# Side-chain changes in a minibinder against RecO

The target was the DNA repair protein RecO from a Myxococcales bacterium.

Target sequence: MDASFRGLLLKRVAYGDADLILTILSAENGLVSCFARAARRQKRAWSGLLSPGNSLEMDLSSRRRTGLPTVRQLRLIKDRSGALASPASLARAAYYLDLALRVNVEGAEAPEFLDRLEFALDRIEEPGMSRFMEWASIDQLGVLPPTDWCEECGGELGEGGAIQRVVGGGLSCLGCGRQGMKISQETLAGLRALAEGEIVTDVESERALARFLGHLLLNQLGVLESRRQAARFAAL

Starting binder: DFERYLEHFEELRDGDPSPSSIRFVVEYLAREIGRAYDDDEEAERFFESVLDNRFLALSDEQTRELLELFRRELRRFRRRR

This is the structural model for those sequences.
Amino acid sequence: MDASFRGLLLKRVAYGDADLILTILSAENGLVSCFARAARRQKRAWSGLLSPGNSLEMDLSSRRRTGLPTVRQLRLIKDRSGALASPASLARAAYYLDLALRVNVEGAEAPEFLDRLEFALDRIEEPGMSRFMEWASIDQLGVLPPTDWCEECGGELGEGGAIQRVVGGGLSCLGCGRQGMKISQETLAGLRALAEGEIVTDVESERALARFLGHLLLNQLGVLESRRQAARFAAL
Amino acid sequence: DFERYLEHFEELRDGDPSPSSIRFVVEYLAREIGRAYDDDEEAERFFESVLDNRFLALSDEQTRELLELFRRELRRFRRRR
């Protein structure tokens, strides 16, 4: 008898006439896909459970078969559906869940990323949270550039700032950088603050981080419509 | 206002909402989404993403009716400003 596990619902997709396929982020196994049988027909039995962003405890039919397991039992650990109901919160949450889907894989542990995702979802209206999630996503991919030295020459990145390279989005000193976006010392400090678990709320710093992290995301994941949608509400 | 929206939103999420709850939610969303988007096609795509069973428990028939109502309310919002 397999033990139940905890996860966060990232996505649900209609399957057939009455079923849903759920995608869950679990700490131990990364992305997990499963069937919620008859969930679209038996809405009252699933009421309040299957909102993306909710934390759930789950018991599945099997972990070693071909095909997808089926949900046997499901318990709500945390309901975020109300807190995420405003259009702005819906858009930001959709963005964070999209990032989670893109930077995790089946079978790869993600305990730290899951904790960071829950932290951000619980603070969906707080300024700076998108930059934190973007940083966390790039960290989960394992492609955070060093912020202390030039990736071309190894020299220290000093008071004059750095150049964000067009290819790859990493940092070069002003002596090596030929083309790319100039990155201020304040932006470098913001990146280091994020690495220490701090949230950056200064408007100018937040905007500079959005450009830097956006370039890294573009290089790694391509264009993210969810990011564009979330940004529409952040401006107002 | 948002607090009334939230009460009606939870009705839509949980089952068979009343026609007045449906109208209230869609009117609220049309204003907020219409304020954020100048392009009606972009506004509609965002509304569709909200409906994509992610946060609301709606039948297919209810979903079609909500899309049509949203289009009408968005046009009404545009005419008023």

All structures here were computed, and every statement about binding is a prediction from a modelled interface, not a measurement.

## The binder's second and third helices

The first variant, S20E+D52E, came out ahead of the starting design in the prediction. Binder position 20, in helix 2, stayed clear of the target as either serine or glutamate. In helix 3, Asp52 had made no lasting contact, while the longer Glu52 just reached the target's Arg12. An acid suits that positive neighbor, and glutamate favors helices more than serine or aspartate does, but the contacts explained little and neither change was tested alone. Both were carried forward in the new parent.

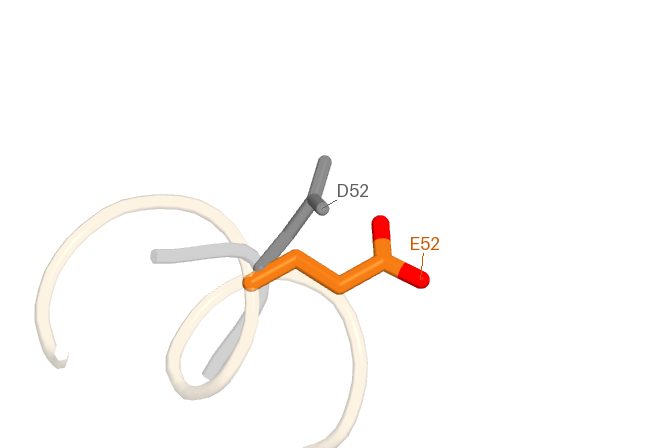
Binder change D52E, with no target residue near enough to draw; in the close-ups, the old side chain is gray, the new one orange and target residues blue. Throughout, dashed lines are the polar contacts of just the one model drawn; some don't hold up in repeat predictions, and the text doesn't count them.

Y37F was predicted to be beneficial. In the loop after helix 2, the binder's Tyr37 had rested against the target's Arg232 and Phe233. Phe37 kept those partners and added Gln229, while the binder's Phe46 gained contact with the target's Leu90. Removing the hydroxyl probably let the ring settle more closely against this helix without burying a polar group. Phe37 became part of the parent.

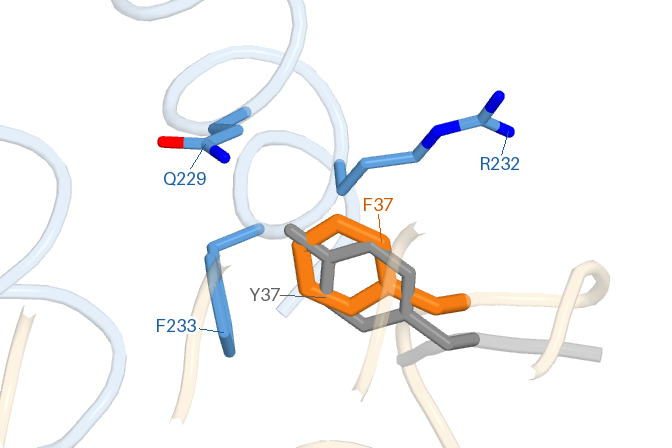
Binder change Y37F beside the target's Gln229, Arg232 and Phe233.

With F24Y, predicted binding was essentially unchanged. Neither ring at this position in the binder's helix 2 engaged the target consistently, so the added hydroxyl apparently had little to offer or disturb. The parent kept Phe24.

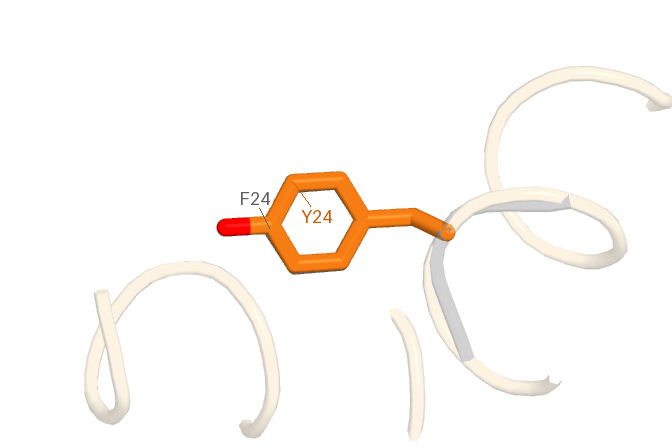
Binder change F24Y, with no target residue close enough to be shown.

## Around the target's Leu90 and Phe233

A36E+N53Y ranked far worse than the parent. The binder's Ala36, in helix 2, had sat against the target's Arg232 and Phe233; glutamate kept only Phe233 and formed no salt bridge with the arginine. In helix 3, the binder's Asn53 had made a backbone hydrogen bond to the target's Arg12, whereas Tyr53 lay against Pro52, Leu90 and Ala94 instead.

The surroundings shifted too. The binder's Phe55 took up a backbone bond to Arg12, its Phe37 lost the target's Gln229, and its Leu56 lost the target's Leu20. A charge beside an aromatic ring, a bulky tyrosine displacing its neighbors, or both could have been responsible. The pair was dropped.

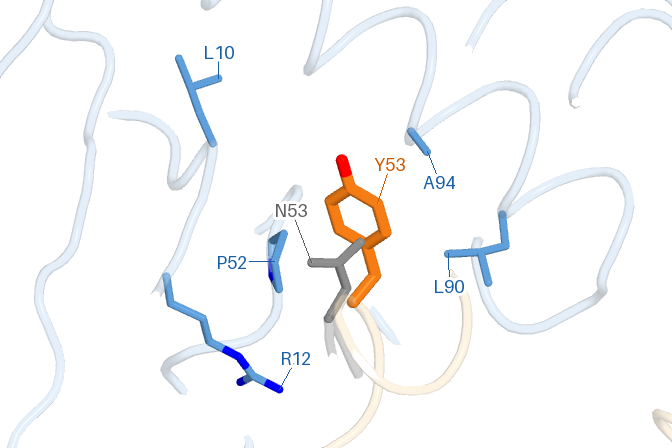
Binder change N53Y among the target's Leu10, Arg12, Pro52, Leu90 and Ala94.

The modelled interface deteriorated with R45H. The binder's Arg45, in helix 3, had formed a salt bridge with the target's Glu225, despite lying near the like-charged Arg228. Histidine, shorter and mostly uncharged, only grazed Glu225 and Gln229, and the binder's Tyr28 also lost contact with the target's Pro87. The salt bridge seemed to be worth more than any relief from repulsion, and Arg45 stayed.

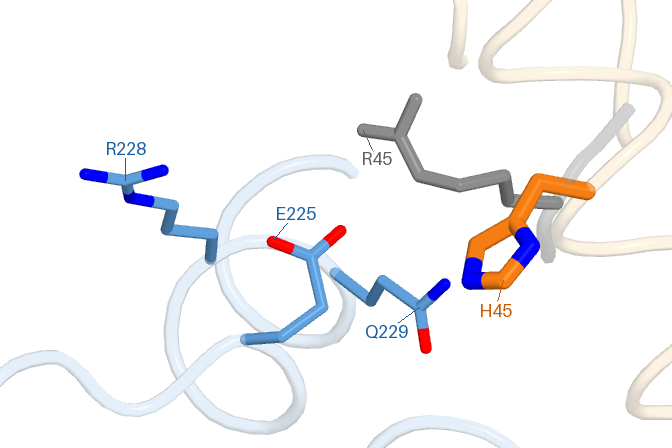
Binder change R45H near the target's Glu225, Arg228 and Gln229.

F37W came out behind in the prediction. Tryptophan in the binder's loop met the same target residues as phenylalanine, namely Gln229, Arg232 and Phe233, so the contacts did not account for the loss. Taken with the earlier tyrosine, the result suggested that this spot preferred a compact nonpolar side chain to a larger ring bearing a polar group. Phe37 was retained.

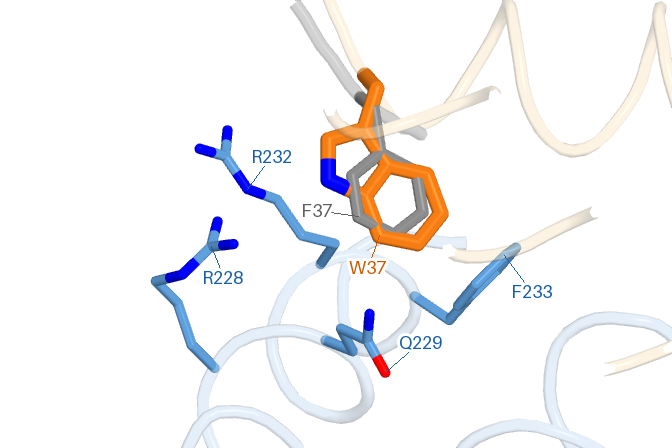
Binder change F37W with the target's Arg228, Gln229, Arg232 and Phe233.

Predicted binding was reduced by R13K+R45K. In the binder's helix 1, Arg13 had hydrogen-bonded to the target's Ser81; Lys13 merely lay against that serine but gained a salt bridge with Asp79. At binder position 45, lysine lost the bridge to the target's Glu225 and, like histidine, only brushed Glu225 and Gln229. Positive charge alone thus did not preserve that pairing, which may need arginine's reach and broad guanidinium group. The cost could not be divided between the changes, and both arginines remained.

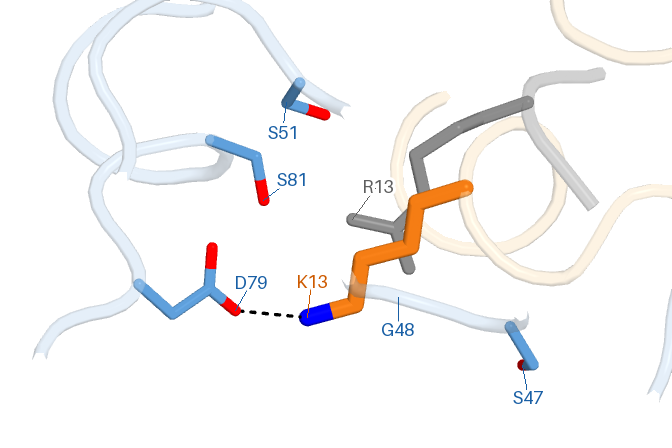
Binder change R13K near the target's Ser47, Gly48, Ser51, Asp79 and Ser81.

F46W+A57L was predicted to be deleterious. The binder's Phe46, in helix 3, spanned the target's Leu90 and Ala91 on one side and Gln229 and Phe233 on the other. Tryptophan reached no new partner. In the loop after helix 3, Leu57 kept alanine's contact with the target's Lys43 and added Ser47. Meanwhile the binder's Phe37 lost Gln229 and its Leu56 lost the target's Trp46. Each enlargement may have crowded a neighbor, though neither was isolated, and the parent stood.

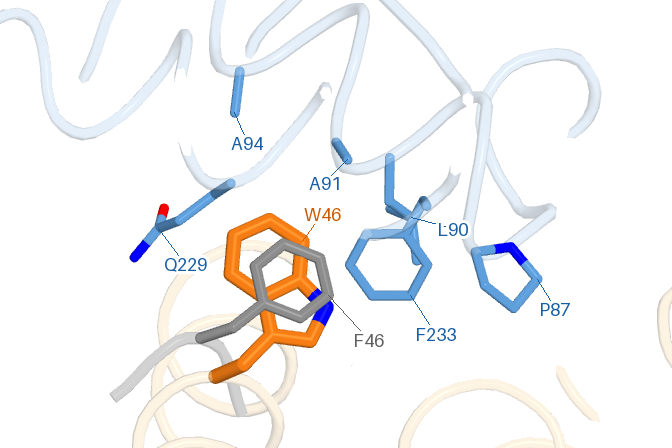
Binder change F46W among the target's Pro87, Leu90, Ala91, Ala94, Gln229 and Phe233.

E32D+R35N, both in the binder's helix 2, was predicted to be neutral. Asp32 leaned on the target's Pro87 as Glu32 had. Asn35 gave up arginine's marginal contact with the target's Leu236, and the binder's Leu56 again lost the target's Trp46. These side chains appeared to tolerate shortening, at least together, but the variant was not adopted.

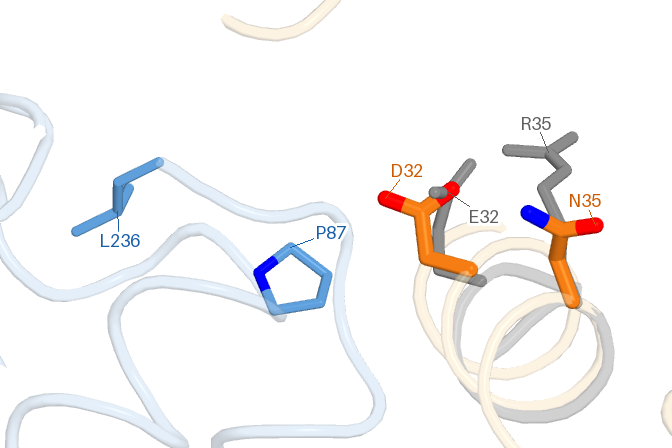
Binder changes E32D and R35N with the target's Pro87 and Leu236.

E42Y ranked worse than the parent. The binder's Glu42, in helix 3, had formed salt bridges with the target's Arg228 and Arg232. Tyrosine abandoned them to lie against the target's Glu225 and hydrogen-bond to it. At the same time, the binder's Arg45 lost its bridge to Glu225 and its Phe46 lost the target's Leu90. The new hydrogen bond was probably poor compensation for disrupting a set of complementary charges, and Glu42 was kept.

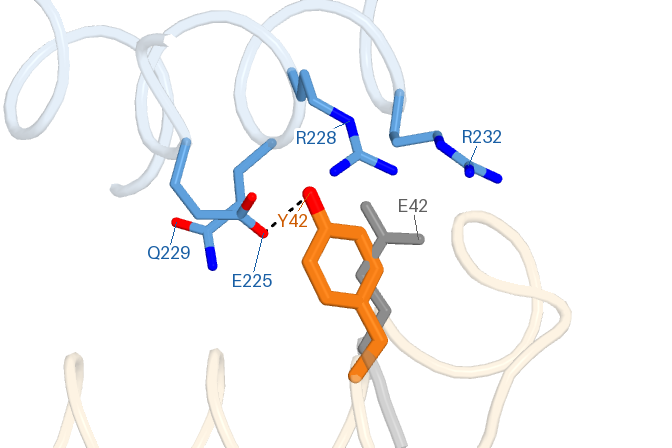
Binder change E42Y beside the target's Glu225, Arg228, Gln229 and Arg232.

A36I left the modelled interface poorer. Isoleucine kept the contacts of the binder's Ala36 with the target's Arg232 and Phe233, reached Leu236, and added a backbone hydrogen bond to Arg232. Farther away, the binder's Arg13 gained a bridge to the target's Asp79, while its Arg54 lost packing against the target's Pro52. These mostly richer contacts did not explain the result. A beta-branched residue may fit this helix less comfortably, and the earlier variant containing Glu36 was also consistent with a preference for a small side chain. Ala36 stayed.

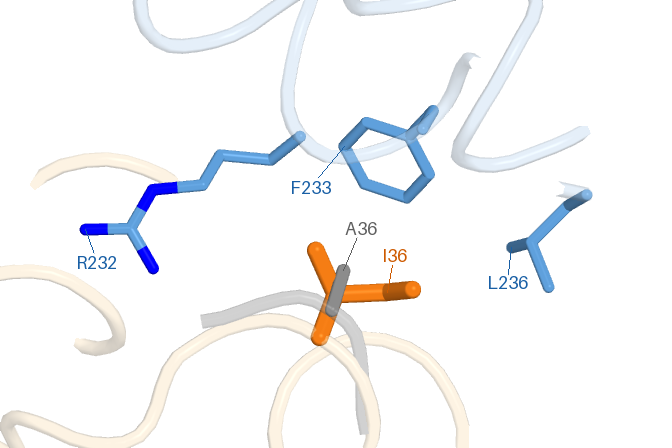
Binder change A36I against the target's Arg232, Phe233 and Leu236.

## The first helix, the central contacts and the loops

R13T+F46N fell far behind the parent in the prediction, and the binder could not be placed reliably on the target, so no new contacts could be read. The changes removed the arginine that had bonded to the target's Ser81 and the ring that had spanned its Leu90, Ala91, Gln229 and Phe233. A small polar asparagine would be a poor substitute on that largely hydrophobic surface, but the threonine may have contributed as well. Neither was carried forward.

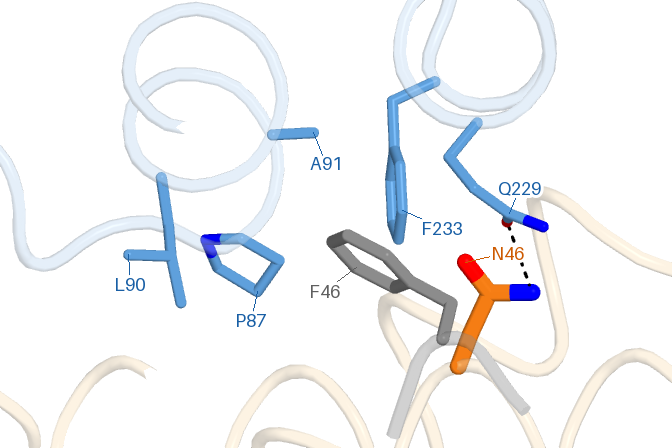
Binder change F46N with the target's Pro87, Leu90, Ala91, Gln229 and Phe233.

Predicted binding dropped sharply with F55E. In the loop after helix 3, the binder's Phe55 had only skimmed the target's Arg12. Glutamate formed a salt bridge with it, hydrogen-bonded to the backbone of the target's Gly48, Leu50 and Ser51, and nestled against Leu50 and Ser51.

The losses lay elsewhere. The binder's Phe9 left the target's Ala85, its Tyr28 left Pro87, and its Arg45 no longer bridged to Glu225, which now lay near the like-charged binder Glu42. The new local bonds may have pulled the binder out of register, or the phenylalanine may have supported the binder's own fold. The parent kept Phe55.

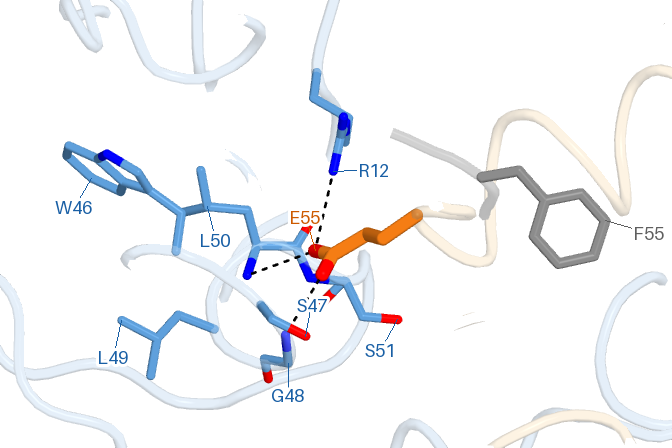
Binder change F55E near the target's Arg12 and the stretch from Trp46 to Ser51.

F9Y+I22M improved predicted binding. In helix 1, the binder's Phe9 had touched the target's Ala85 and Leu90, and Tyr9 kept only Ala85. Position 22, in helix 2, had no persistent target partner as either isoleucine or methionine. The contact gained was a hydrogen bond from the binder's Arg54 to the target's Ser51. A subtle adjustment of the binder's own helices could have helped, but the contacts gave no clear explanation and neither change could be credited alone. Both entered the parent.

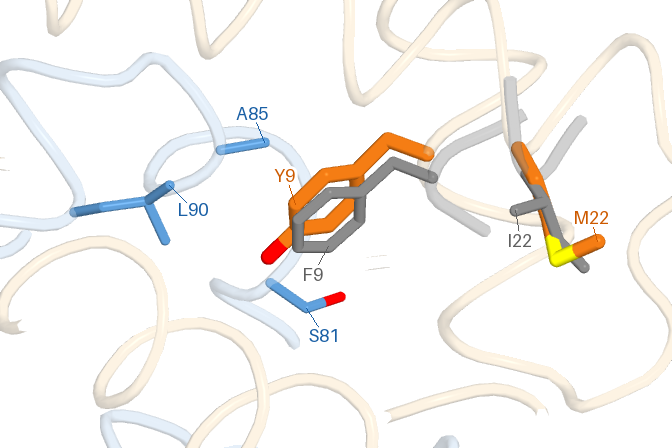
Binder change F9Y with the target's Ser81, Ala85 and Leu90.

E42K+L56F was predicted to be strongly deleterious. The binder's Glu42, bridged to the target's Arg232 in this parent, became a lysine with no stable partner. In the binder's loop, Phe56 kept leucine's contacts with the target's Arg12 and Leu20 and spread onto Lys43, Trp46, Ser47 and Leu50, while the binder's Phe46 lost the target's Leu90. Reversing the charge beside the target's arginines was a plausible cause, in keeping with E42Y, although the larger ring could also have interfered. The variant was set aside.

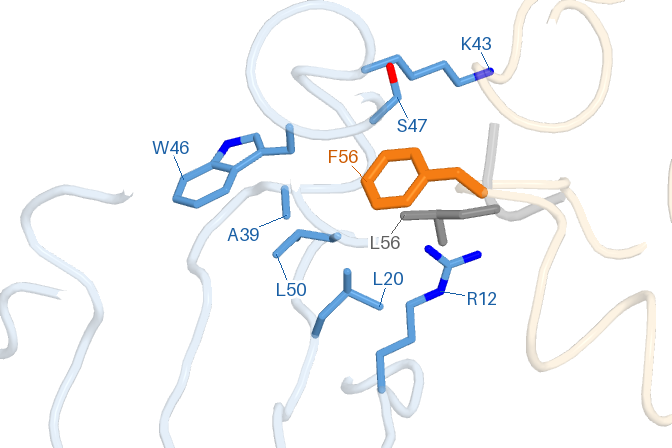
Binder change L56F among the target's Arg12, Leu20, Ala39, Lys43, Trp46, Ser47 and Leu50.

F37L+E52Y ranked about level with the parent. The binder's Leu37 covered the target's Gln229, Arg232 and Phe233 as phenylalanine had, and its Tyr52 replaced a glancing contact with the target's Arg12 by a backbone hydrogen bond. The binder's Ile33 gained the target's Phe233, and its Ala36 and Asp38 made new bonds to Arg232. Against that, the binder's Tyr5, Leu6 and Asp16 lost contacts with the target's Ala85, Gly82 and Arg44, respectively. Gains and losses may have cancelled, and the parent was unchanged.

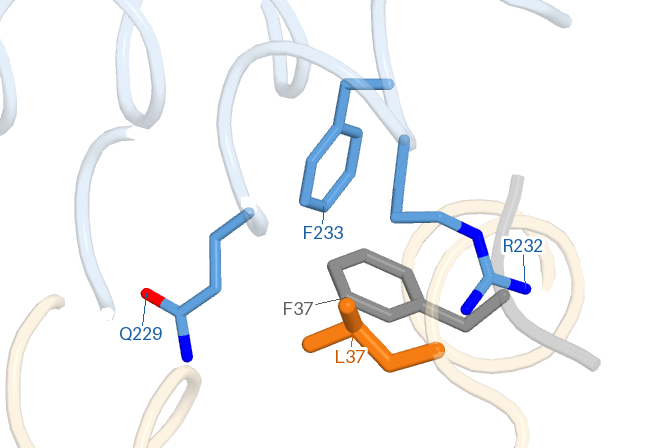
Binder change F37L beside the target's Gln229, Arg232 and Phe233.

## The resulting complex

The best design overall carried F9Y+S20E+I22M+Y37F+D52E. It ranked far better than the start, and its interface was predicted with confidence.

Final binder: DFERYLEHYEELRDGDPSPESMRFVVEYLAREIGRAFDDDEEAERFFESVLENRFLALSDEQTRELLELFRRELRRFRRRR

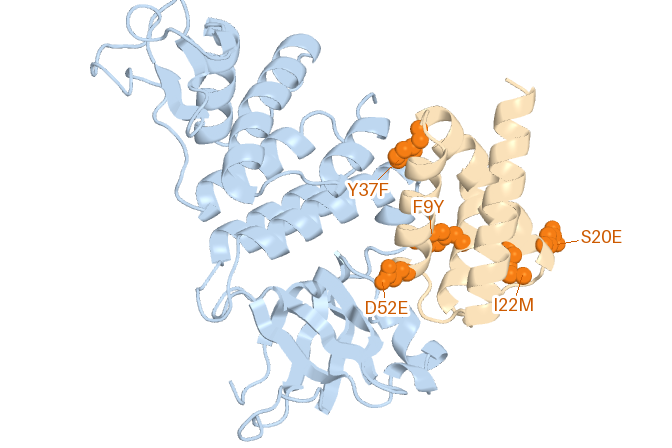
The whole final complex, with the target pale blue, the binder pale orange and side chains that differ from the start as orange spheres.

## What RecO asks of a binder

The predictions favored moderately sized hydrophobic side chains over the target's Leu90, Ala91, Gln229 and Phe233, supplied by the binder's Phe37, Phe46 and Val50, with a small Ala36 alongside. At position 37, phenylalanine outranked tyrosine and tryptophan, and leucine appeared tolerable in a paired change. Next to this patch, they favored an acid at binder position 42 for the target's Arg232 and an arginine at 45 for its Glu225.

The rest of the modelled interface rested on binder helix 1 along the target's Ser81 to Ser86, including Arg13's hydrogen bond, and on helix 2 against Pro87. The binder's Asn53 to Leu58 met the target's Arg12, Leu20, Lys43, Ser51 and Pro52. There, the predictions favored keeping Phe55 over glutamate, and variants with larger residues at 53, 56 or 57 ranked worse, though always with a second change. Binder Tyr9 and Met22, like Glu20 and Glu52, were supported only as pairs.

The predictions argued against added bulk at binder positions 36 and 37, against giving up the salt bridges at 42 and 45 and, less directly, against replacing Phe46. They also cautioned against judging a change by its new contacts alone, since several variants gained locally and still came out behind.